# Editing an antibody Fv against RfaH

The target is the transcriptional activator RfaH from Paracoccaceae.

Target sequence: MRDIAKNQPLPKDWYILLCKPNQNQIAERHLARMPVEIFMPYHMVSVRVGGQFRLQRRPLFAGYFFVGGKACDMPWRRIRTTPGISQVLGSVTHGPSKVPREVVEGLVHRCDADGMLVSYQDLSVGDRIKIKSGPFAEFVSRVEKIGEDARIHALLDFMGAQRRVAVDAGHVTKLD

Starting Fv, with heavy (HC) and light (LC) chains each numbered sequentially: VH: QVQLQQSGTELKKPGASVKISCKATGYTFTDYYMEWIKQRPGHGLEWIGEIDLDNRKTNYNENFKGKATFTANTSSNTVYMQLSSLTSEDSAVYYCARADMDDILDYWGQGTLVTVSA VL: DIVMTQSQKFMSTSVGDRVSVTCKASQNVGSNVAWYQEKPGQSPKTLIYSATKRLSGVPDRFTGSASGTDFTLTITNVQSEDLAEYFCQQDGSPELTFGGGTKLEIK

In silico complex, binder last:
């Protein structure tokens, strides 16, 4: 688990890395060798096994890492060649895309020492919500459906495109 | 103190192979990459490629794929570069250089002269 | 490949002068540029990394700067021991590339 120690300042700039399928642990191990901050929030998911629900700890956004540091100091060449990493999210024209600092800071402050997010509240389809966790924290959206495993599907705008996200009900705040 | 000691001068004929060694002392060998650089008179410096000494992953300049091969012996803290099918264009000084994760090449070997002539 | 161009192959200066060695990248490399000094009969030595940062032990009279894809190594108060060839190098792509070099002569 990536440990952002309380006695060290958080990086001001954050970026997103995509992992190759099923290689997030490999990528995490190799990224840990680098002078960068990595952050992957987790949440508890209800999974049906043999007709009974079990809580499992899963990454909030499977296949993604937050990585932090100043762009001019980031070892982008090493990151791009890291086993398990498929790409750095961004564009050819503007380079790696920054994540709004509020998104990552909000997530870090809502995580316990193990990177786990906390659950709350009853929700219904059509409720206005504010997402508390993931790269979309602080976004306002509406509950589109309440899906399998008790996950909330919401529609939001991100980087000029509409995006459906599935989050645990405890990782949103209901609005009026 | 960090030192990179390369093997000595090589005189080879076209079509032969050569293996250059680079012995590292004074630091934790597996914490770093080893870079290989070619220098010909009038052509400046040319990056051949690198090896990650933690996991043995190699990355070669496209122009040197099939020409250069990197290996390492962790018990002797030595990196090797083999050059195959030598031609006169392979006549050069070859350097090993240590690189950290920020691509800082802070220590260089003394260079190995390879001369290829009929 | 990203091409690093040092348009000046030779420069001549005098002790105490200020000289600037220039280097242009063919593409955006951010601050991922290093400068090397190769004195006659010696291996190359890193002077500057990340475009502007001096490696430990490099005198203050060496400074690096960047503007877009244009990179500059400036030597102030040039000393006789600065007789060398200077190379830029980018590490913003998976393959490293070097500039062609600039030989500095000191009168």
């Amino acid at each position: 688990m990536r440990d952002i120690a309380k006695n060290q300042p958080l990086p001001k700039d954050w970026y997103i890395l995509l992992c190759k399928p099923n290689q997030n642990q490999i990528a995490e191990r190799h990224l840990a060798r680098m002078p960068v901050e990595i952050f992957m929030p987790y949440h508890m998911v209800s999974v049906r096994v043999g007709g009974q629900f079990r809580l499992q700890r899963r990454p909030l956004f499977a296949g993604y890492f937050f990585v932090g540091g100043k762009a001019c100091d980031m070892p982008w060449r090493r990151i791009r060649t890291t086993p398990g990493i498929s790409q750095v999210l961004g564009s050819v024209t503007h380079g790696p895309s920054k994540v709004p600092r509020e998104v990552v800071e909000g997530l870090v402050h809502r995580c316990d020492a193990d990177g786990m997010l906390v659950s709350y509240q009853d929700l219904s389809v059509g409720d206005r919500i504010k997402i508390k966790s993931g790269p979309f924290a602080e976004f306002v959206s509406r509950v589109e459906k309440i899906g399998e495993d008790a996950r909330i599907h919401a529609l939001l705008d991100f980087m000029g495109a509409q995006r459906r996200v599935a989050v645990d009900a405890g990782h949103v705040t209901k609005l009026d | 103190q960090v030192q990179l000691q390369q093997s000595g001068t090589e005189l080879k004929k076209p079509g032969a192979s050569v293996k250059i060694s680079c012995k590292a002392t004074g630091y934790t060998f597996t914490d770093y990459y080893m870079e290989w650089i070619k220098q010909r008179p009038g052509h400046g410096l040319e990056w051949i490629g690198e090896i990650d000494l933690d996991n043995r992953k190699t990355n070669y300049n496209e122009n040197f794929k099939g020409k250069a091969t990197f290996t390492a012996n962790t018990s002797s803290n030595t990196v090797y570069m083999q050059l195959s099918s030598l031609t006169s264009e392979d006549s050069a000084v070859y350097y090993c250089a240590r690189a950290d994760m920020d691509d800082i090449l802070d220590y260089w070997g003394q260079g190995t002269l390879v001369t290829v002539s009929a | 490949d990203i091409v690093m161009t040092q348009s000046q192959k030779f420069m001549s200066t005098s002790v105490g002068d200020r000289v600037s060695v220039t280097c242009k990248a063919s593409q955006n490399v951010g601050s991922n540029v290093a400068w090397y000094q190769e004195k006659p009969g010696q291996s190359p030595k890193t002077l500057i990394y990340s475009a502007t940062k001096r490696l430990s032990g490099v005198p203050d009279r060496f400074t690096g700067s960047a503007s877009g894809t244009d990179f500059t190594l400036t030597i102030t108060n040039v000393q006789s021991e600065d007789l060398a060839e200077y190379f830029c190098q980018q590490d913003g792509s998976p393959e490293l590339t070097f500039g062609g070099g600039t030989k500095l002569e000191i009168k």

All structures here come from modelling, and every effect on binding is predicted from them rather than measured.

## HC Y33->I/E35->K

Both edits lie in CDR-H1, replacing an aromatic ring with a branched aliphatic group and reversing a negative charge. The starting Fv has no reliable placement on the target, so the old residues have no known partners.

Predicted affinity decreases. The variant cannot be placed reliably either, leaving no contacts to explain the loss. The starting design remains the current lead.

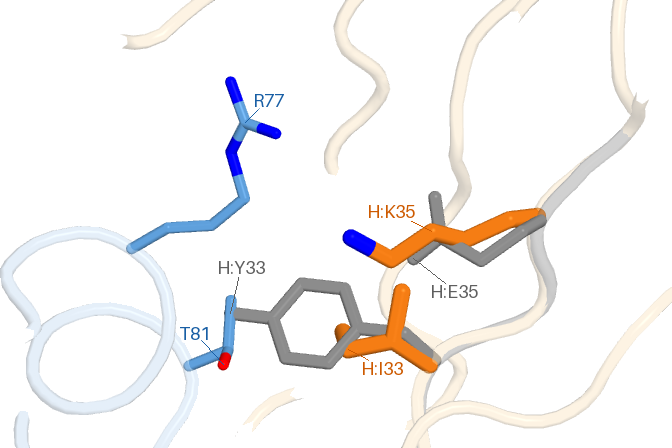
HC Y33->I/E35->K near target R77 and T81, with the old binder laid onto the new pose, old side chains in gray, new ones in orange and target residues in blue. Dashes in these pictures mark polar contacts in a single prediction; some don't hold up in repeat predictions, and the text doesn't count them.

## HC K57->R/D102->S

This variant exchanges one basic residue for another in CDR-H2 and removes an acid from CDR-H3. Again, the old contacts are unknown.

The predicted effect is positive, and the Fv now settles into a credible pose. HC R57 rests against target P83, while HC S102 grazes target P35 and P75. Arginine's flat guanidinium group may suit the proline ring, and serine may be easier than a charge to accommodate beside nonpolar residues, though the two effects cannot be separated. Both edits pass into the current lead.

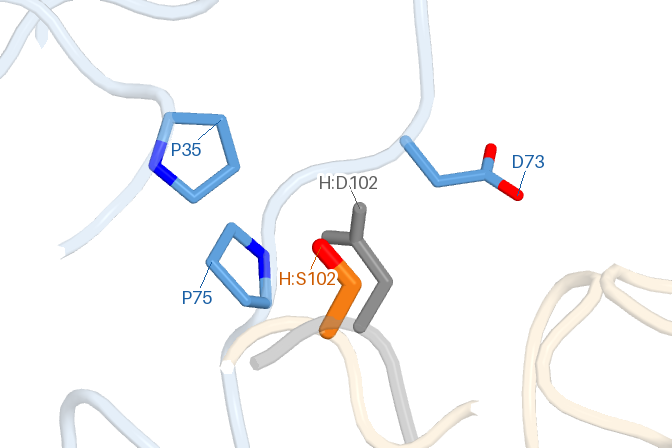
HC D102->S with target P35, D73 and P75.

## HC D52->Q and LC S31->H/L96->Q

HC D52, in CDR-H2, forms a salt bridge with target R33. LC S31, in CDR-L1, has no consistent partner, and LC L96, in CDR-L3, lies against target R77.

Predicted affinity is essentially unchanged, so the edits are not kept. HC Q52 only brushes R33, and HC M101 loses its packing on target R33 and M34. Meanwhile, LC H31 reaches target C72, LC Q96 still lies against R77, and HC E35 gains a salt bridge to R77. Gains and losses may simply cancel.

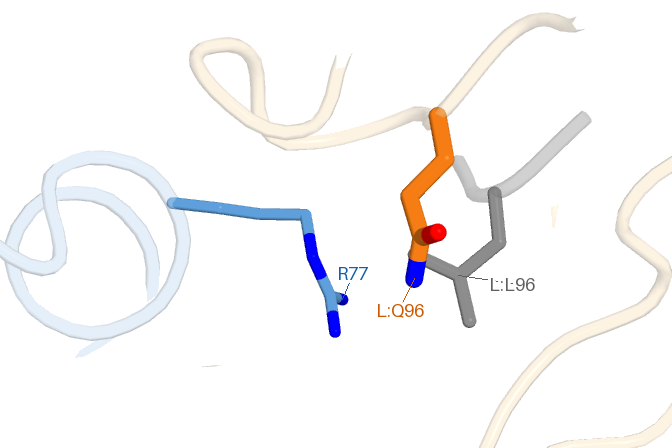
LC L96->Q beside target R77.

## HC D52->E

The acid that pairs with target R33 keeps its charge and grows by one methylene group.

This edit is predicted to diminish binding and is dropped. The salt bridge survives, but HC N55 loses its hydrogen bond to target H30, HC M101 leaves target M34, and the LC S93 backbone lets go of target R77. New contacts form with R77 and target T81. The longer acid may shift the fit, but the equally long glutamine was tolerated alongside other edits, so the cause is uncertain.

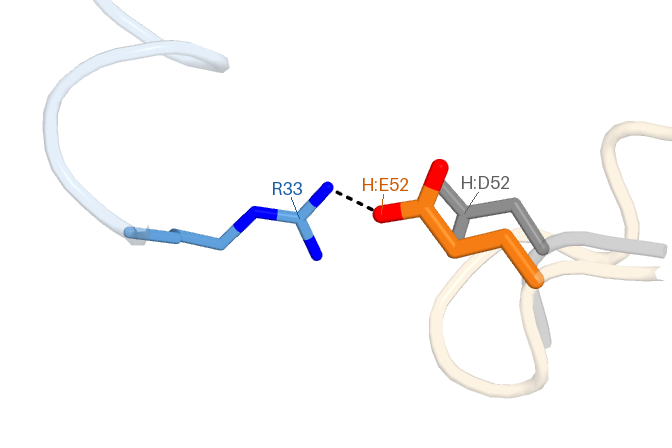
HC D52->E beside target R33.

## HC A99->Q/M101->E and LC P94->M

In CDR-H3, HC A99 sits at the edge of target R78, and HC M101 packs against target R33 and M34. In CDR-L3, the backbone of LC P94 hydrogen-bonds to target R77.

The result is a large predicted loss, with no dependable pose, and the current lead stands. Glutamine could crowd R78, glutamate could be a poor partner for M34, and removing proline could loosen CDR-L3. Any of these might be responsible.

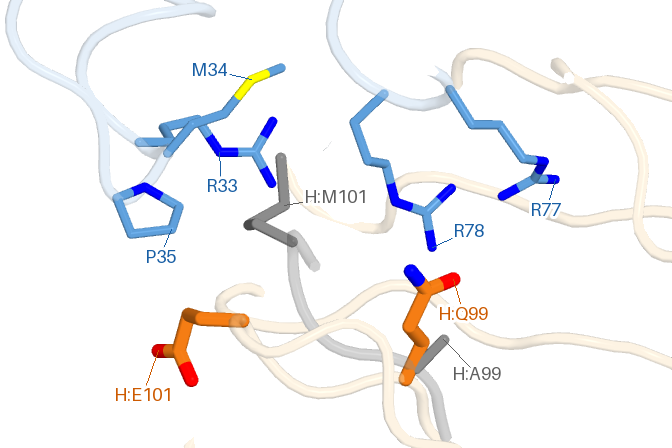
HC A99->Q/M101->E laid onto the earlier design's pose, with target R33, M34, P35, R77 and R78.

## HC S102->G

This edit removes the CDR-H3 side chain that grazes target P35 and P75.

The predicted effect is neutral, and serine stays. Glycine makes the same marginal contacts, suggesting that the hydroxyl contributes little. If this position helped in the earlier pair of edits, losing aspartate probably mattered more than gaining serine.

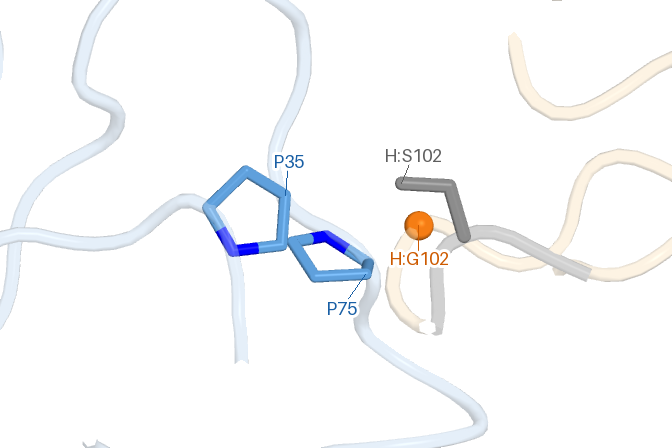
HC S102->G with target P35 and P75.

## HC N59->Y/D103->Y

HC N59, in CDR-H2, makes only glancing contact with target R77 and T81. HC D103, in CDR-H3, packs against target R77 and R78 and forms salt bridges with both.

Predicted affinity decreases sharply, and the model can no longer place the Fv with confidence. A bulky neutral ring cannot supply the countercharge that aspartate offered these arginines. That makes HC D103->Y the likelier culprit, although crowding by HC Y59 could contribute. Neither edit is retained.

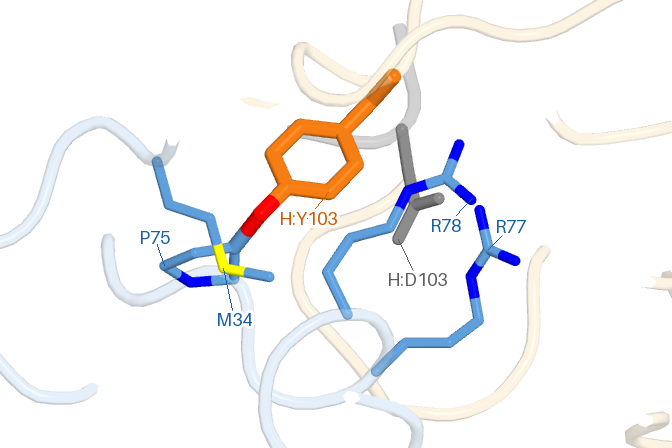
HC D103->Y with target M34, P75, R77 and R78.

## HC D54->A

HC D54 is another CDR-H2 acid that lies against target R33 and forms a salt bridge with it.

Predicted affinity holds about level, and the current lead is unchanged. Alanine scarcely reaches R33, the HC N55 hydrogen bond to target H30 disappears, and LC S31 picks up contact with target C72. This salt bridge seems dispensable, perhaps because HC D52 already pairs with the same arginine.

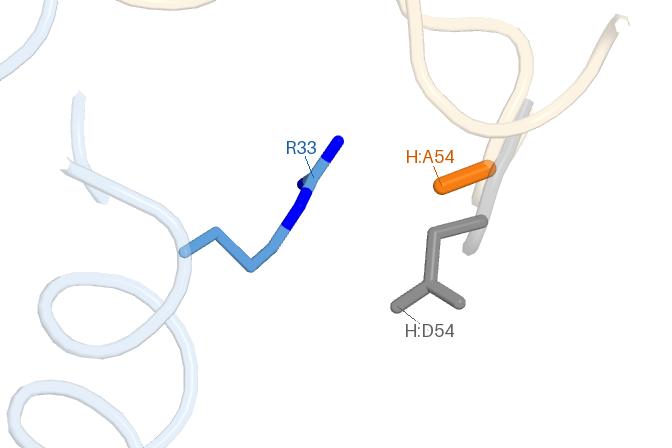
HC D54->A beside target R33.

## HC D52->E/N59->S

The acid bridging to target R33 is lengthened again, while the asparagine bordering target R77 and T81 is shortened.

This pair gives a predicted loss and is set aside. HC E52 keeps the salt bridge, and HC S59 has no persistent contact. These small differences do not explain the result, but both variants carrying HC E52 fall behind the current lead, which points to a preference for aspartate over glutamate.

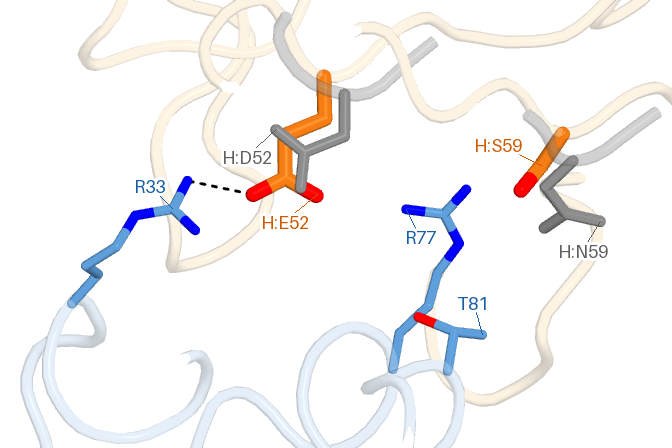
HC D52->E/N59->S with target R33, R77 and T81.

## HC E35->W/E50->Q/N55->K

HC E35, in CDR-H1, forms a salt bridge with target R78. In CDR-H2, HC E50 bridges to both target R77 and R78, while HC N55 touches and hydrogen-bonds to target H30.

The predicted effect is strongly negative, and no trustworthy pose remains. Together, the edits remove two acids and add a base opposite an arginine-rich surface. Poorer charge complementarity is a plausible cause, as is tryptophan's bulk. All three are discarded.

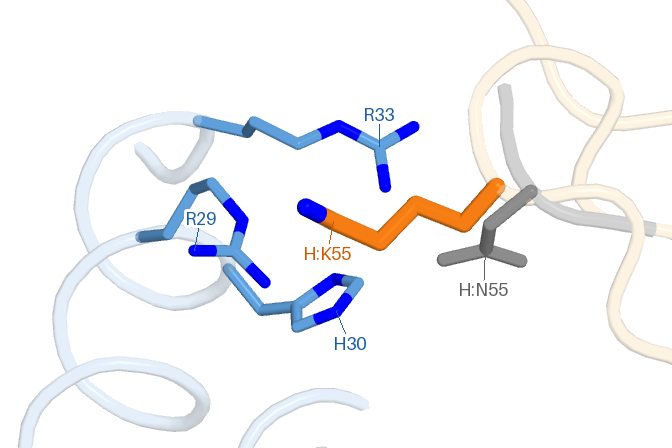
HC N55->K laid onto the earlier design's pose, with target R29, H30 and R33.

## HC Y33->Q

In the current lead, this CDR-H1 tyrosine packs against target R78. Glutamine is polar too, but has no ring.

This edit alone is predicted to diminish binding greatly, and it leaves the pose unresolved. An aromatic face can support an arginine through packing and cation–π attraction, which glutamine cannot reproduce. The earlier variant containing HC I33 also lacked the ring and fared worse, though it carried another edit. Tyrosine stays.

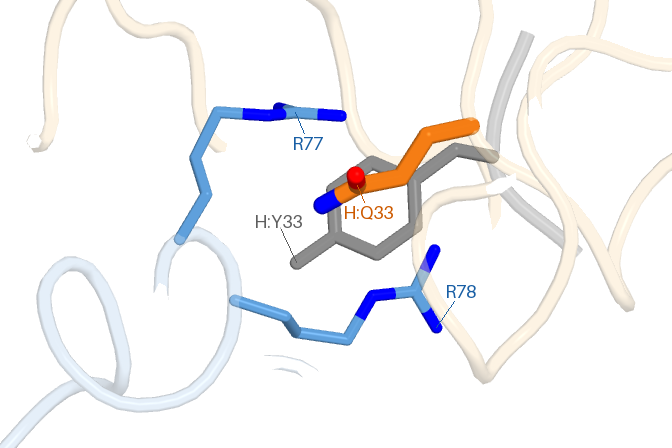
HC Y33->Q with target R77 and R78.

## LC S50->Y

LC S50, in CDR-L2, makes no lasting contact with the target. The edit puts a much larger side chain there.

Predicted affinity increases. LC Y50 lies across target C72, D73 and M74 and hydrogen-bonds to the D73 backbone. LC N32 gains a hydrogen bond to the M74 backbone, and target R77 trades its bond with the LC S93 backbone for one with the LC D91 backbone, also gaining HC E35 as a partner. Tyrosine probably spans a gap that serine could not. This variant becomes the current lead.

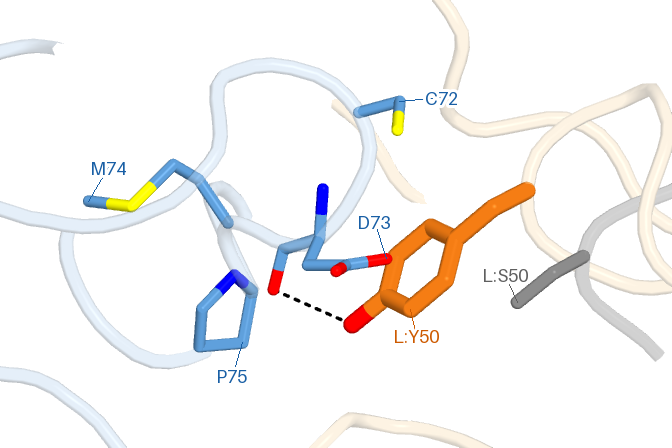
LC S50->Y with target C72, D73, M74 and P75.

## LC Q27->H/G92->Y/P94->S

LC Q27, in CDR-L1, rests on target V92. In CDR-L3, LC G92 hydrogen-bonds through its backbone to target R80, and LC P94 packs against target T81.

The combination is predicted to boost binding, and all three edits join the current lead. LC Y92 keeps the backbone bond, adds a further hydrogen bond to R80, and nestles against target W76, R80 and P96. LC H27 and LC S94 make only faint contacts. The new ring is the most plausible source of the gain, although it is never tested alone.

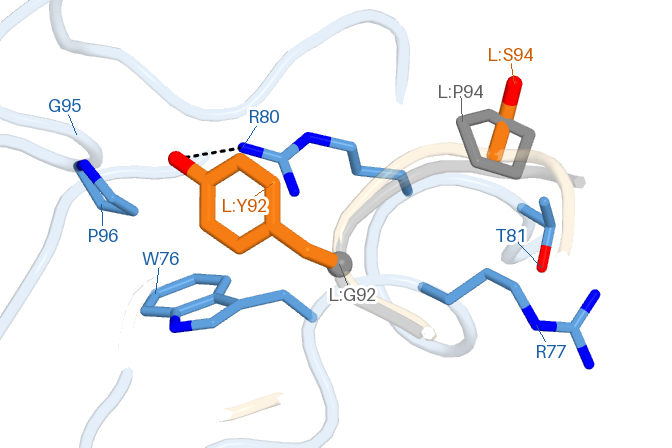
LC G92->Y/P94->S with target W76, R77, R80, T81, G95 and P96.

## HC R57->K and LC Y50->D/Y92->I

HC R57 rests on target P83, LC Y50 now packs against target D73, and LC Y92 engages target W76, R80 and P96.

A steep predicted loss follows, with no convincing pose, so the current lead is retained. Aspartate at LC 50 may repel D73, isoleucine lacks tyrosine's flat face and hydroxyl, and lysine may cover P83 less well. The blame cannot be divided among them.

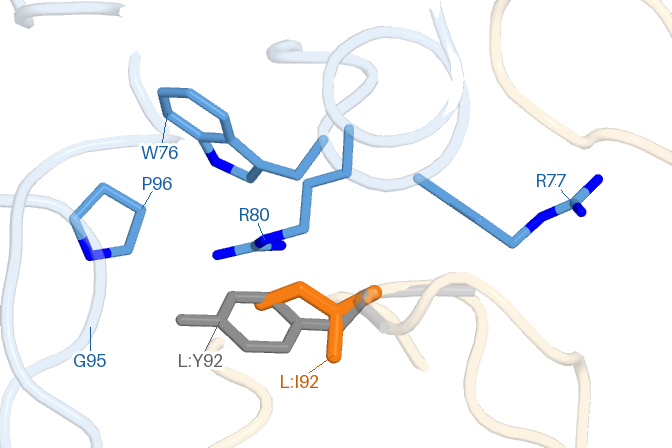
LC Y92->I with target W76, R77, R80, G95 and P96.

## HC M101->W/S102->T and LC Y92->Q

HC M101 packs against target R33 and M34, HC S102 skims target P35 and P75, and LC Y92 lies against target W76, R80 and P96.

Predicted affinity decreases substantially, and the edits are dropped. The Fv shifts: HC W101 now contacts target M34, P35, P75 and R78, while HC D100 loses its backbone hydrogen bond to R78 and HC D103 its packing there. HC T102 remains peripheral, and LC Q92 keeps only the backbone bond to R80. Tryptophan may disturb the fit around R78 just as the light chain loses its ring, and new contacts elsewhere apparently cannot compensate.

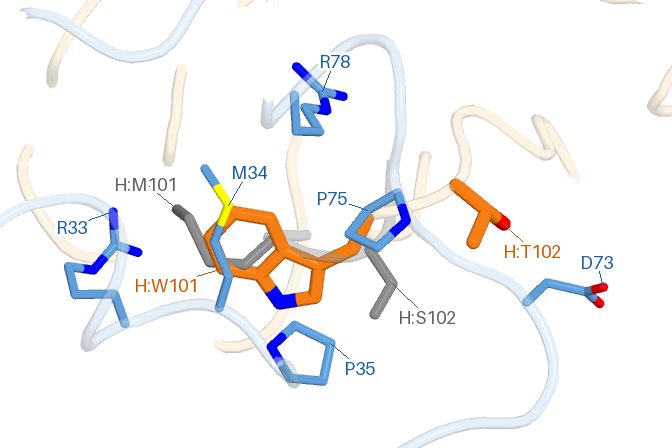
HC M101->W/S102->T with target R33, M34, P35, D73, P75 and R78.

## LC Y50->N/K53->L

Both CDR-L2 residues face target D73: LC Y50 packs against it, and LC K53 forms a salt bridge with it.

The predicted effect is negative, and neither edit is kept. LC N50 hydrogen-bonds to D73, but LC L53 hardly reaches it. One small polar contact probably cannot replace both an aromatic surface and a charge pair.

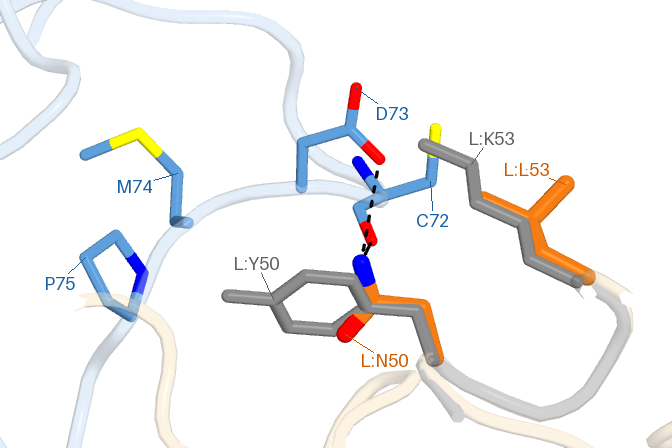
LC Y50->N/K53->L with target C72, D73, M74 and P75.

## The resulting design and what RfaH favors

The best design overall carries HC K57->R/D102->S and LC Q27->H/S50->Y/G92->Y/P94->S. Its predicted binding is far better than that of the starting Fv, and its interface is modelled with moderate confidence.

Final sequence: VH: QVQLQQSGTELKKPGASVKISCKATGYTFTDYYMEWIKQRPGHGLEWIGEIDLDNRRTNYNENFKGKATFTANTSSNTVYMQLSSLTSEDSAVYYCARADMSDILDYWGQGTLVTVSA VL: DIVMTQSQKFMSTSVGDRVSVTCKASHNVGSNVAWYQEKPGQSPKTLIYYATKRLSGVPDRFTGSASGTDFTLTITNVQSEDLAEYFCQQDYSSELTFGGGTKLEIK

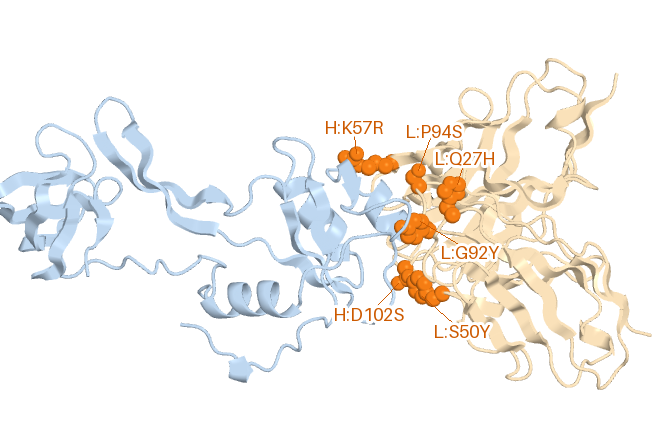
The whole final complex, with the target in pale blue, the binder in pale orange and side chains that differ from the start as orange spheres.

The predictions favor acids and an aromatic ring around the helical target residues R77 and R78. HC E35, E50 and D103 supply the charge, and HC Y33 packs against R78. The ring's value is shown by a single edit, whereas the evidence for these acids comes from combinations.

At target R33, the predictions prefer aspartate to glutamate at HC 52, with HC M101 packing alongside, while the acid at HC 54 is optional. HC 102 tolerates serine or glycine, and HC R57 covers target P83.

On the light chain, they favor tyrosine at LC 50 against the target's D73 loop, with LC K53 as a countercharge, and tyrosine at LC 92 against target W76, R80 and P96. They argue against removing these rings, stripping acids from around R77 and R78, and probably against placing an acid beside D73 or extra bulk in CDR-H3.